# Mutations in a minibinder against an octopus fatty-acid binding protein

The target is the cytosolic fatty-acid binding proteins domain-containing protein from Octopus.

Target sequence: MDQFLGHWKLVKNDNFEAYLKAVNVSLLLRKVASRVTTYEEITQDIDHTCHLKLTSTFTTNTLTFKLGVPFKEITPSGHRMKTTITIEDDKWIQNQLADDPTAVDSKVTRRLLDMDNMIATYEAGDVVAYRTMTRHKS

Starting binder sequence: QEEEEEKEEELEELLEEIFEEIIEEIEEEKNEEVFFENFEEFIDEVEEQIMPLVSNMSPEFKIVIREMFEEFKERVKRILQ

Structure prediction before any mutation:
Amino acid sequence: MDQFLGHWKLVKNDNFEAYLKAVNVSLLLRKVASRVTTYEEITQDIDHTCHLKLTSTFTTNTLTFKLGVPFKEITPSGHRMKTTITIEDDKWIQNQLADDPTAVDSKVTRRLLDMDNMIATYEAGDVVAYRTMTRHKS
Amino acid sequence: QEEEEEKEEELEELLEEIFEEIIEEIEEEKNEEVFFENFEEFIDEVEEQIMPLVSNMSPEFKIVIREMFEEFKERVKRILQ
Repeated sequence: MDQFLGHWKLVKNDNFEAYLKAVNVSLLLRKVASRVTTYEEITQDIDHTCHLKLTSTFTTNTLTFKLGVPFKEITPSGHRMKTTITIEDDKWIQNQLADDPTAVDSKVTRRLLDMDNMIATYEAGDVVAYRTMTRHKS
Repeated sequence: QEEEEEKEEELEELLEEIFEEIIEEIEEEKNEEVFFENFEEFIDEVEEQIMPLVSNMSPEFKIVIREMFEEFKERVKRILQ
């Protein structure tokens, strides 16, 4: 977990619009989401409660969870998910199970490329996309 | 105040770029999601998905956004005719 903590800035998308289409995000919202300035902050409390705060130009979304414990979230596009996040072999594994008729199952995997760079892999159906994040001083 | 004005400007520029990209894709027949028979209904639905993002923005800016969507719909209609 410690390796993921800190402040991150999105610096590259690869195939992200295709992933967003696969999870039922509209055309315009896919283009907005692929272009907005995006920051992520990952923190952990003393009691091991974790926080993932995603901040874009227009929205702020925070997930609060414990590793291995299912929790409910609403994605920025408004889809309800039942999500579990675990750390396995130094990888962040986020399994998002659809929790409404318009949602689609999704998996997000994060791993460090080095101390300052992380790649997030987004999977839904046959679609695979990537987002590269770099450490950011706020 | 100043932060909200920066967000308004960024959204306006972003939408302008996106609308121009979609127009170019339609003109080059590269956009698979344009529904010739249902286009106006689709754009109206998308506009309503954007309005929550601008809910905290100025009333004047909301008018600008709605005018941008109206102009975009008219441009697409001309292309698809």

All structures and binding effects described here are computational predictions, and none comes from an experiment.

## Step 1: L14->Y

Applied to the starting design, L14->Y is predicted to disfavor binding strongly. L14, in binder helix 1, rests against target R35 and F58, whereas the tyrosine variant cannot be placed reliably on the target. A larger, hydroxyl-bearing ring may not fit between these residues. The starting sequence remains the working design.

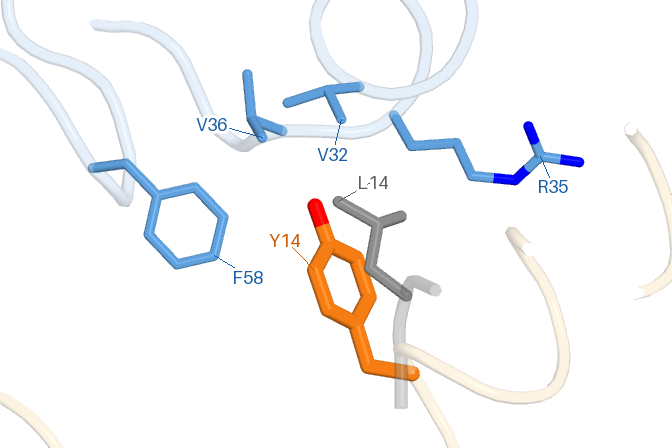
Close-up of L14->Y, with the old side chain in gray, the new one in orange and target V32, R35, V36 and F58 in blue. Each close-up shows one of several predicted models, with close polar atoms joined by dashes; only those that persist from model to model count as bonds in the text.

## Step 2: L15->P

The complex bearing L15->P is predicted to be far looser than that of the working design. L15 only grazes target L28, and the proline variant has no dependable binding mode. Proline lacks a backbone amide hydrogen, so disruption of helix 1 is a likelier cause than loss of that marginal contact.

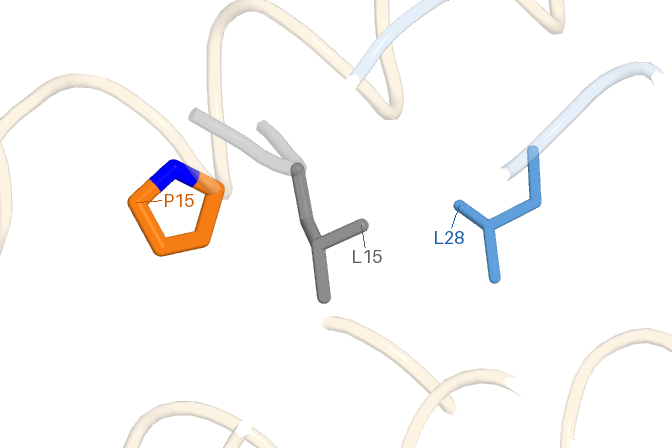
Close-up of L15->P with target L28.

## Step 3: I18->L

I18->L leaves a much weaker predicted binder. I18, in helix 1, contacts target L28, K31, V32 and R35, but with leucine the arrangement of the complex becomes uncertain. Since the two side chains are isomers, this site appears to depend on shape as well as hydrophobicity. I18 stays.

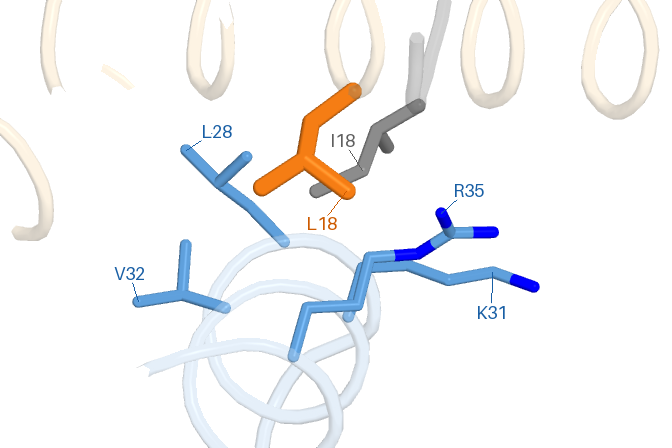
Close-up of I18->L with target L28, K31, V32 and R35.

## Step 4: L15->F

Applied to the working design, L15->F strongly favors predicted binding. This helix 1 position trades a glancing contact with target L28 for packing against target F58, and the aromatic pairing plausibly drives the gain.

Elsewhere, binder L11 reaches target T57, and binder E33 gains a salt bridge to target K21. Binder E10 loses its hydrogen bond to target T57, while binder I18 and V46 lose contact with target L28. F15 enters the working design.

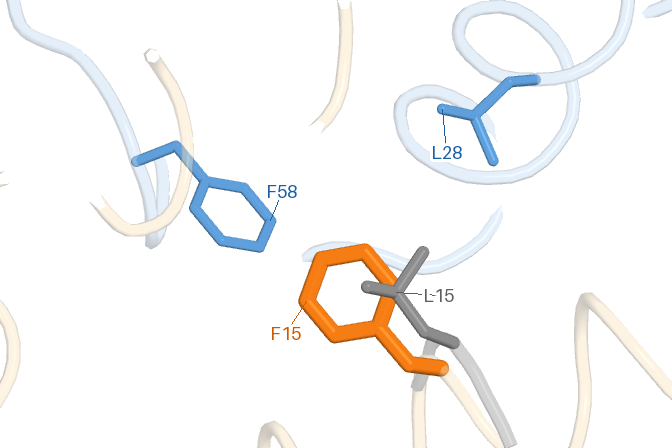
Close-up of L15->F with target L28 and F58.

## Step 5: Q49->D

The complex bearing Q49->D is expected to be about as tight as that of the working design. At this helix 2 position, both residues hydrogen-bond to target S26 and contact target L28 and L29, which may explain the tolerance. Binder E45 and L53 gain contacts with target S26 and V32, respectively, while the bridge from binder E33 to target K21 disappears. Q49 is retained.

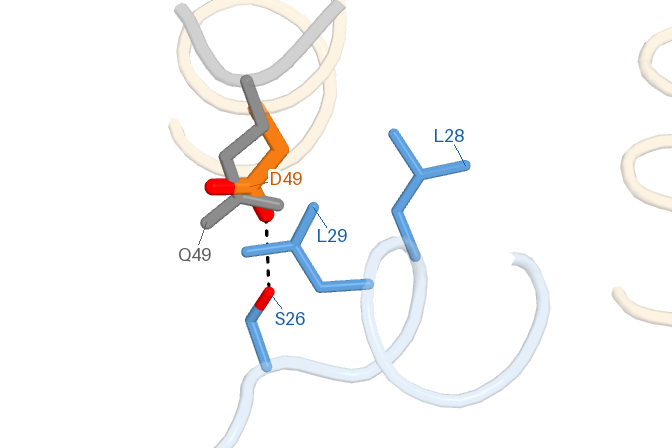
Close-up of Q49->D with target S26, L28 and L29.

## Step 6: F15->Y

F15->Y leaves the binder with much weaker computed binding. The ring still lies against target F58. Binder E33 loses its bridge to target K21, but that loss was tolerated in step 5, so the contacts do not explain the drop. One possibility is the cost of burying a hydroxyl in nonpolar surroundings. F15 stays.

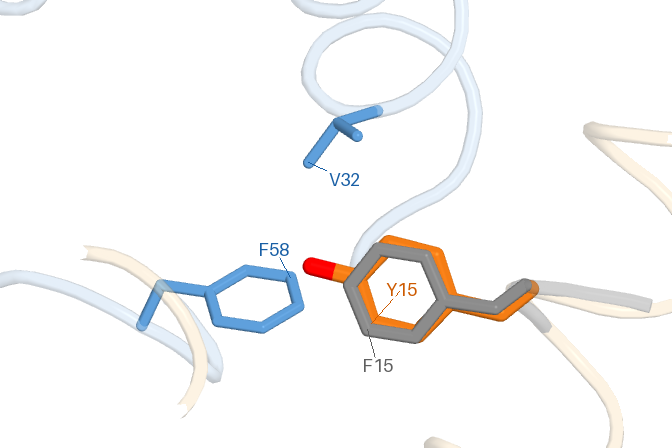
Close-up of F15->Y with target V32 and F58.

## Step 7: E25->D

In the working design, E25->D is predicted to disfavor binding strongly. Either acid forms a salt bridge from helix 1 to target K31. Meanwhile, binder Q49 leaves target L29 and hydrogen-bonds to the backbone of target L28. The shorter aspartate may keep its bridge only by shifting the binder, although the contacts do not establish this. E25 is kept.

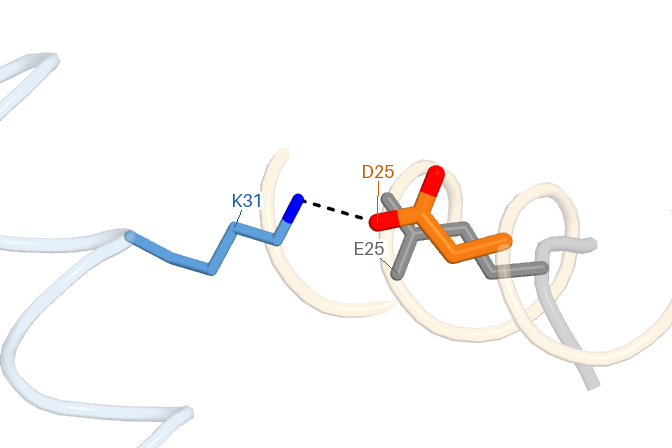
Close-up of E25->D with target K31.

## Step 8: L11->I

The complex bearing L11->I is predicted to be tighter than that of the working design. Isoleucine preserves this helix 1 position's contacts with target T57 and F58, and binder V46 regains its contact with target L28. Branching nearer the backbone may seat the helix better against the same partners. I11 joins F15 in the working design.

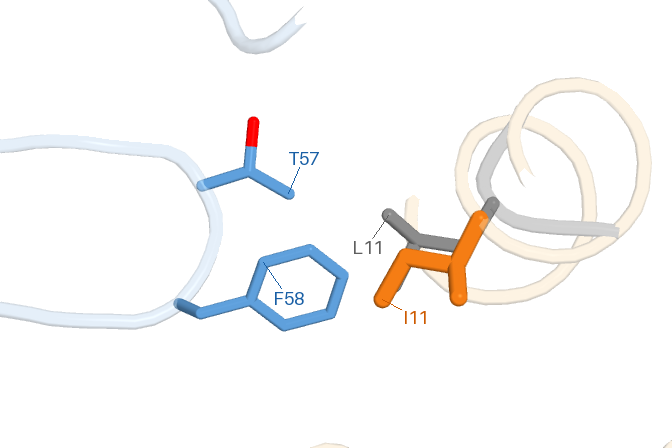
Close-up of L11->I with target T57 and F58.

## Step 9: Q49->R

Q49->R yields a weaker predicted binder. Arginine keeps the contact with target L29 and adds one with target L28, but gives up the hydrogen bond to target S26. Binder V46 also loses target L28. Aspartate preserved the hydrogen bond and was tolerated, which suggests that this bond matters. The mutation is dropped.

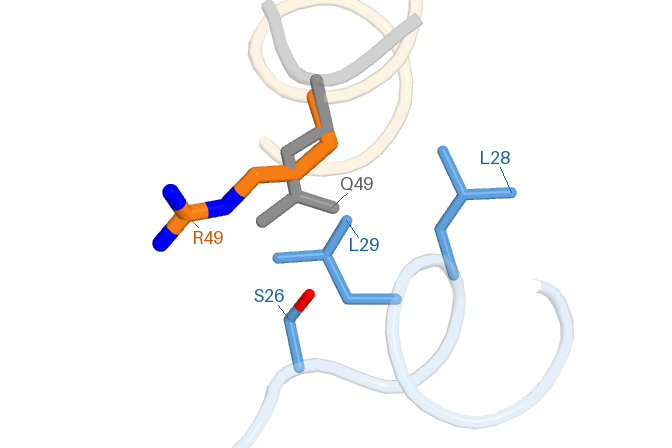
Close-up of Q49->R with target S26, L28 and L29.

## Step 10: I11->D

Applied to the working design, I11->D strongly disfavors modelled binding. Aspartate still touches target F58 but no longer target T57, and placing a charge against a nonpolar ring is probably costly.

Binder E33 loses its bridge to target K21, and binder V46 loses target L28. New contacts from binder N31, L53 and M57 to target L27, V32 and F58, respectively, do not compensate. I11 stays.

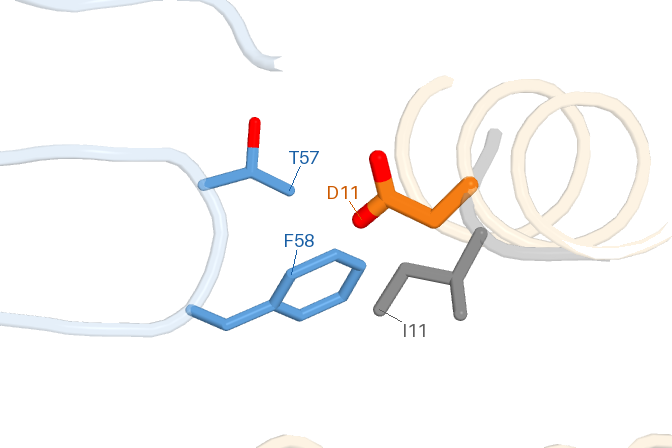
Close-up of I11->D with target T57 and F58.

## Step 11: E74->A

The complex bearing E74->A is predicted to be about as tight as that of the working design. Neither residue at this helix 3 position makes a persistent contact with the target, consistent with a charge that contributes little to the interface. The mutation is not carried forward.

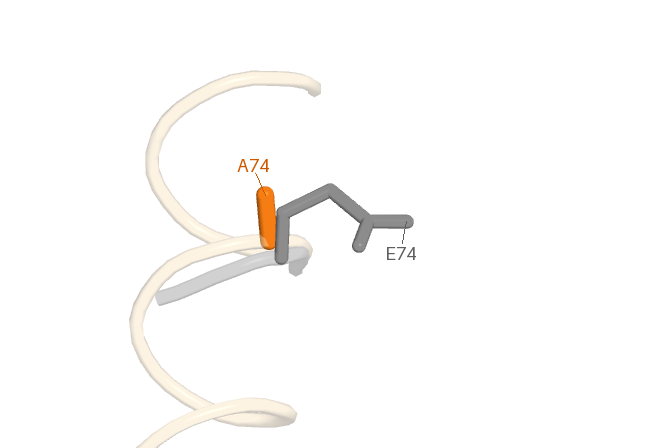
Close-up of E74->A, with no target residue near enough to be drawn.

## Step 12: L53->W

L53->W leaves a far weaker predicted binder. L53, in helix 2, contacts target F58, and tryptophan extends this to target L29 and T59. However, binder Q49 loses its hydrogen bond to target S26, binder I50 loses target L28, and binder E33 loses its bridge to target K21. The bulky indole appears to gain contacts by displacing others. L53 is retained.

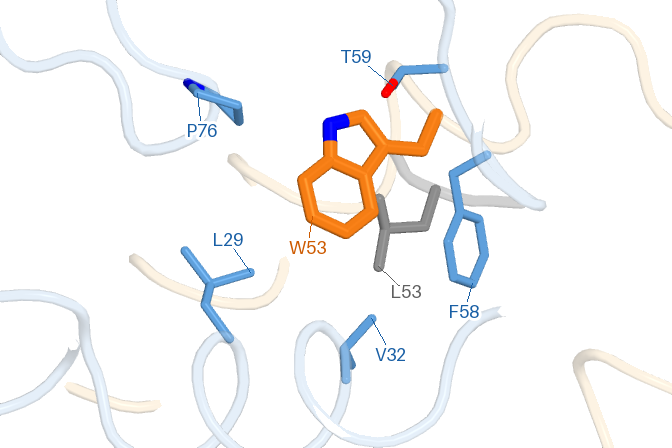
Close-up of L53->W with target L29, V32, F58, T59 and P76.

## Step 13: I63->S

In the working design, I63->S is computed to be roughly binding-neutral. Neither isoleucine nor serine steadily engages the target from this helix 3 position, which probably explains why the change in size and polarity matters little. The working design is unchanged.

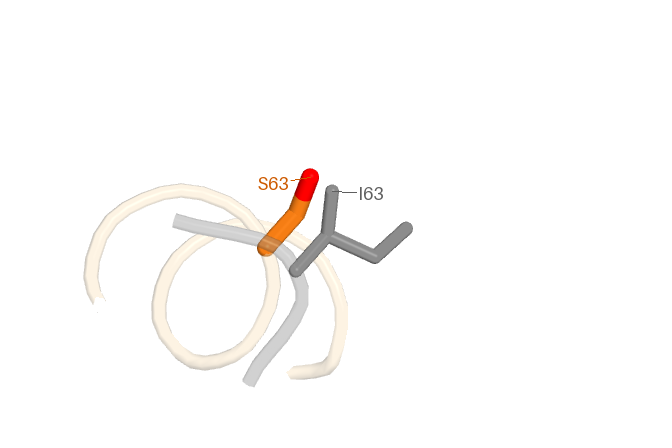
Close-up of I63->S, with no target residue close enough to appear.

## Step 14: V46->I

The complex bearing V46->I is expected to differ little in affinity from that of the working design. V46, in helix 2, sits against target L28, whereas isoleucine only brushes target L27 and L28.

Binder F15 and Q49 pick up contacts with target L28, including a hydrogen bond from Q49 to its backbone. Binder Q49 loses target L29, and binder E33 loses its bridge to target K21. These changes seem to cancel, and V46 stays.

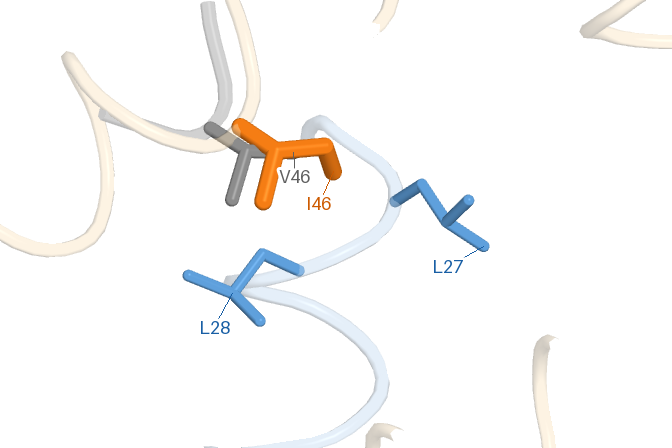
Close-up of V46->I with target L27 and L28.

## Step 15: E21->Y

E21->Y leaves the binder with far lower predicted affinity. E21, in helix 1, lies against target K31 and forms salt bridges with both K31 and R35. Tyrosine merely rests on R35. Losing two bridges apparently outweighs any relief from the nearby negative charge of target E17, and E21 is kept.

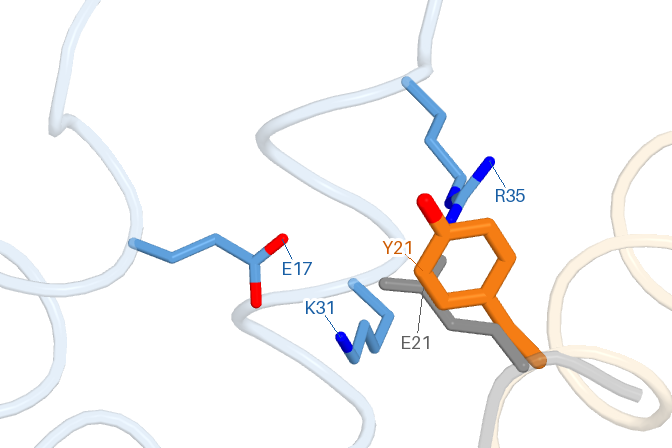
Close-up of E21->Y with target E17, K31 and R35.

## Step 16: Q49->H

Applied to the working design, Q49->H is predicted to disfavor binding strongly. Histidine touches target S26 without hydrogen-bonding to it and no longer contacts target L29. Binder I22 and F42 lose target L27, and binder V46 loses target L28.

Binder E45 gains hydrogen bonds to the backbone of target L27 and L28, and binder E10 meets target T57. Even so, the wider loss of nonpolar packing may explain why histidine costs more than arginine. Q49 stays.

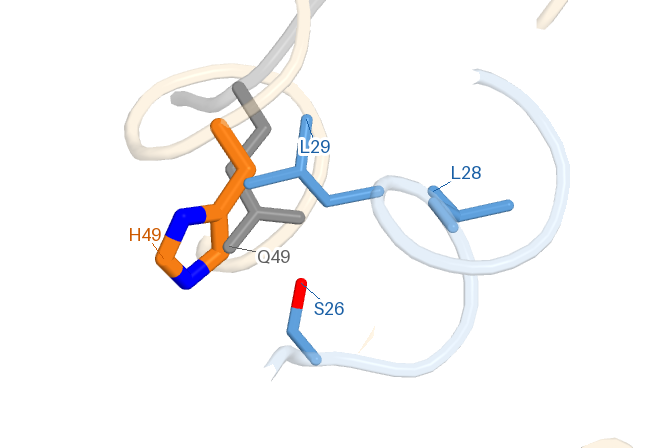
Close-up of Q49->H with target S26, L28 and L29.

## Step 17: E45->K

The complex bearing E45->K is predicted to be looser than that of the working design. E45, in helix 2, only skims target S26, and lysine makes no lasting contact. Binder V46 loses target L28, while binder Q49 gains packing and a backbone hydrogen bond there. These shifts give no clear explanation, although a positive charge may be unwelcome near a target region rich in lysine and arginine. The mutation is dropped.

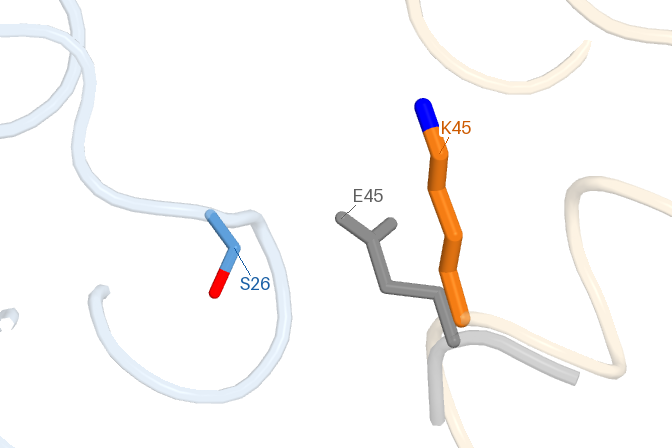
Close-up of E45->K with target S26.

## Final design: L11->I and L15->F

The best design overall carries L11->I and L15->F. Its interface is modelled with confidence, and it is predicted to bind far better than the starting design.

Final binder sequence: QEEEEEKEEEIEELFEEIFEEIIEEIEEEKNEEVFFENFEEFIDEVEEQIMPLVSNMSPEFKIVIREMFEEFKERVKRILQ

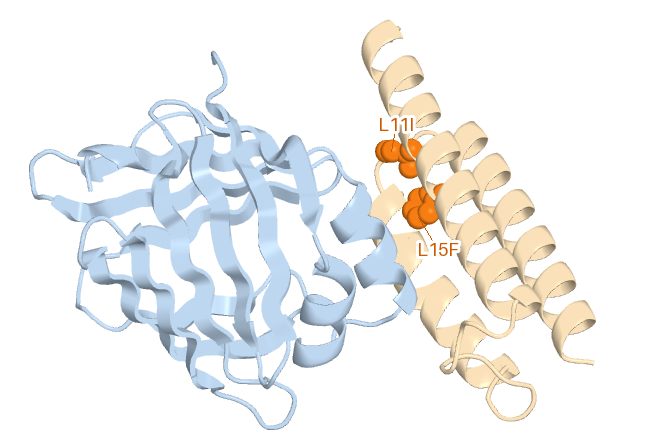
The whole final complex, with the target in pale blue, the binder in pale orange and the side chains changed by L11->I and L15->F as orange spheres.

## What the predictions favor

The predictions favor closely fitted nonpolar side chains around target F58, supplied by binder I11, L14, F15 and L53. Phenylalanine at 15 brings the largest gain, and isoleucine is preferred to leucine at both 11 and 18. Binder I18 fits against target K31, V32 and R35, binder I22 and F42 cover target L27, and binder V46 and I50 cover target L28.

The target's basic residues are matched by glutamates. Binder E21 pairs with target K31 and R35, and binder E25 with target K31. Binder E33 pairs with target R30 and K21, although the K21 bridge appears dispensable. Binder position 49 favors a side chain that hydrogen-bonds to target S26, as glutamine and aspartate do.

The predictions disfavor proline or tyrosine at binder position 15, bulky aromatics at 14 and 53, and aspartate at 11. They also penalize tyrosine at 21, a shorter acid at 25, lysine at 45, and arginine or histidine at 49. The mutations tried at 46, 63 and 74 are tolerated but offer no predicted gain.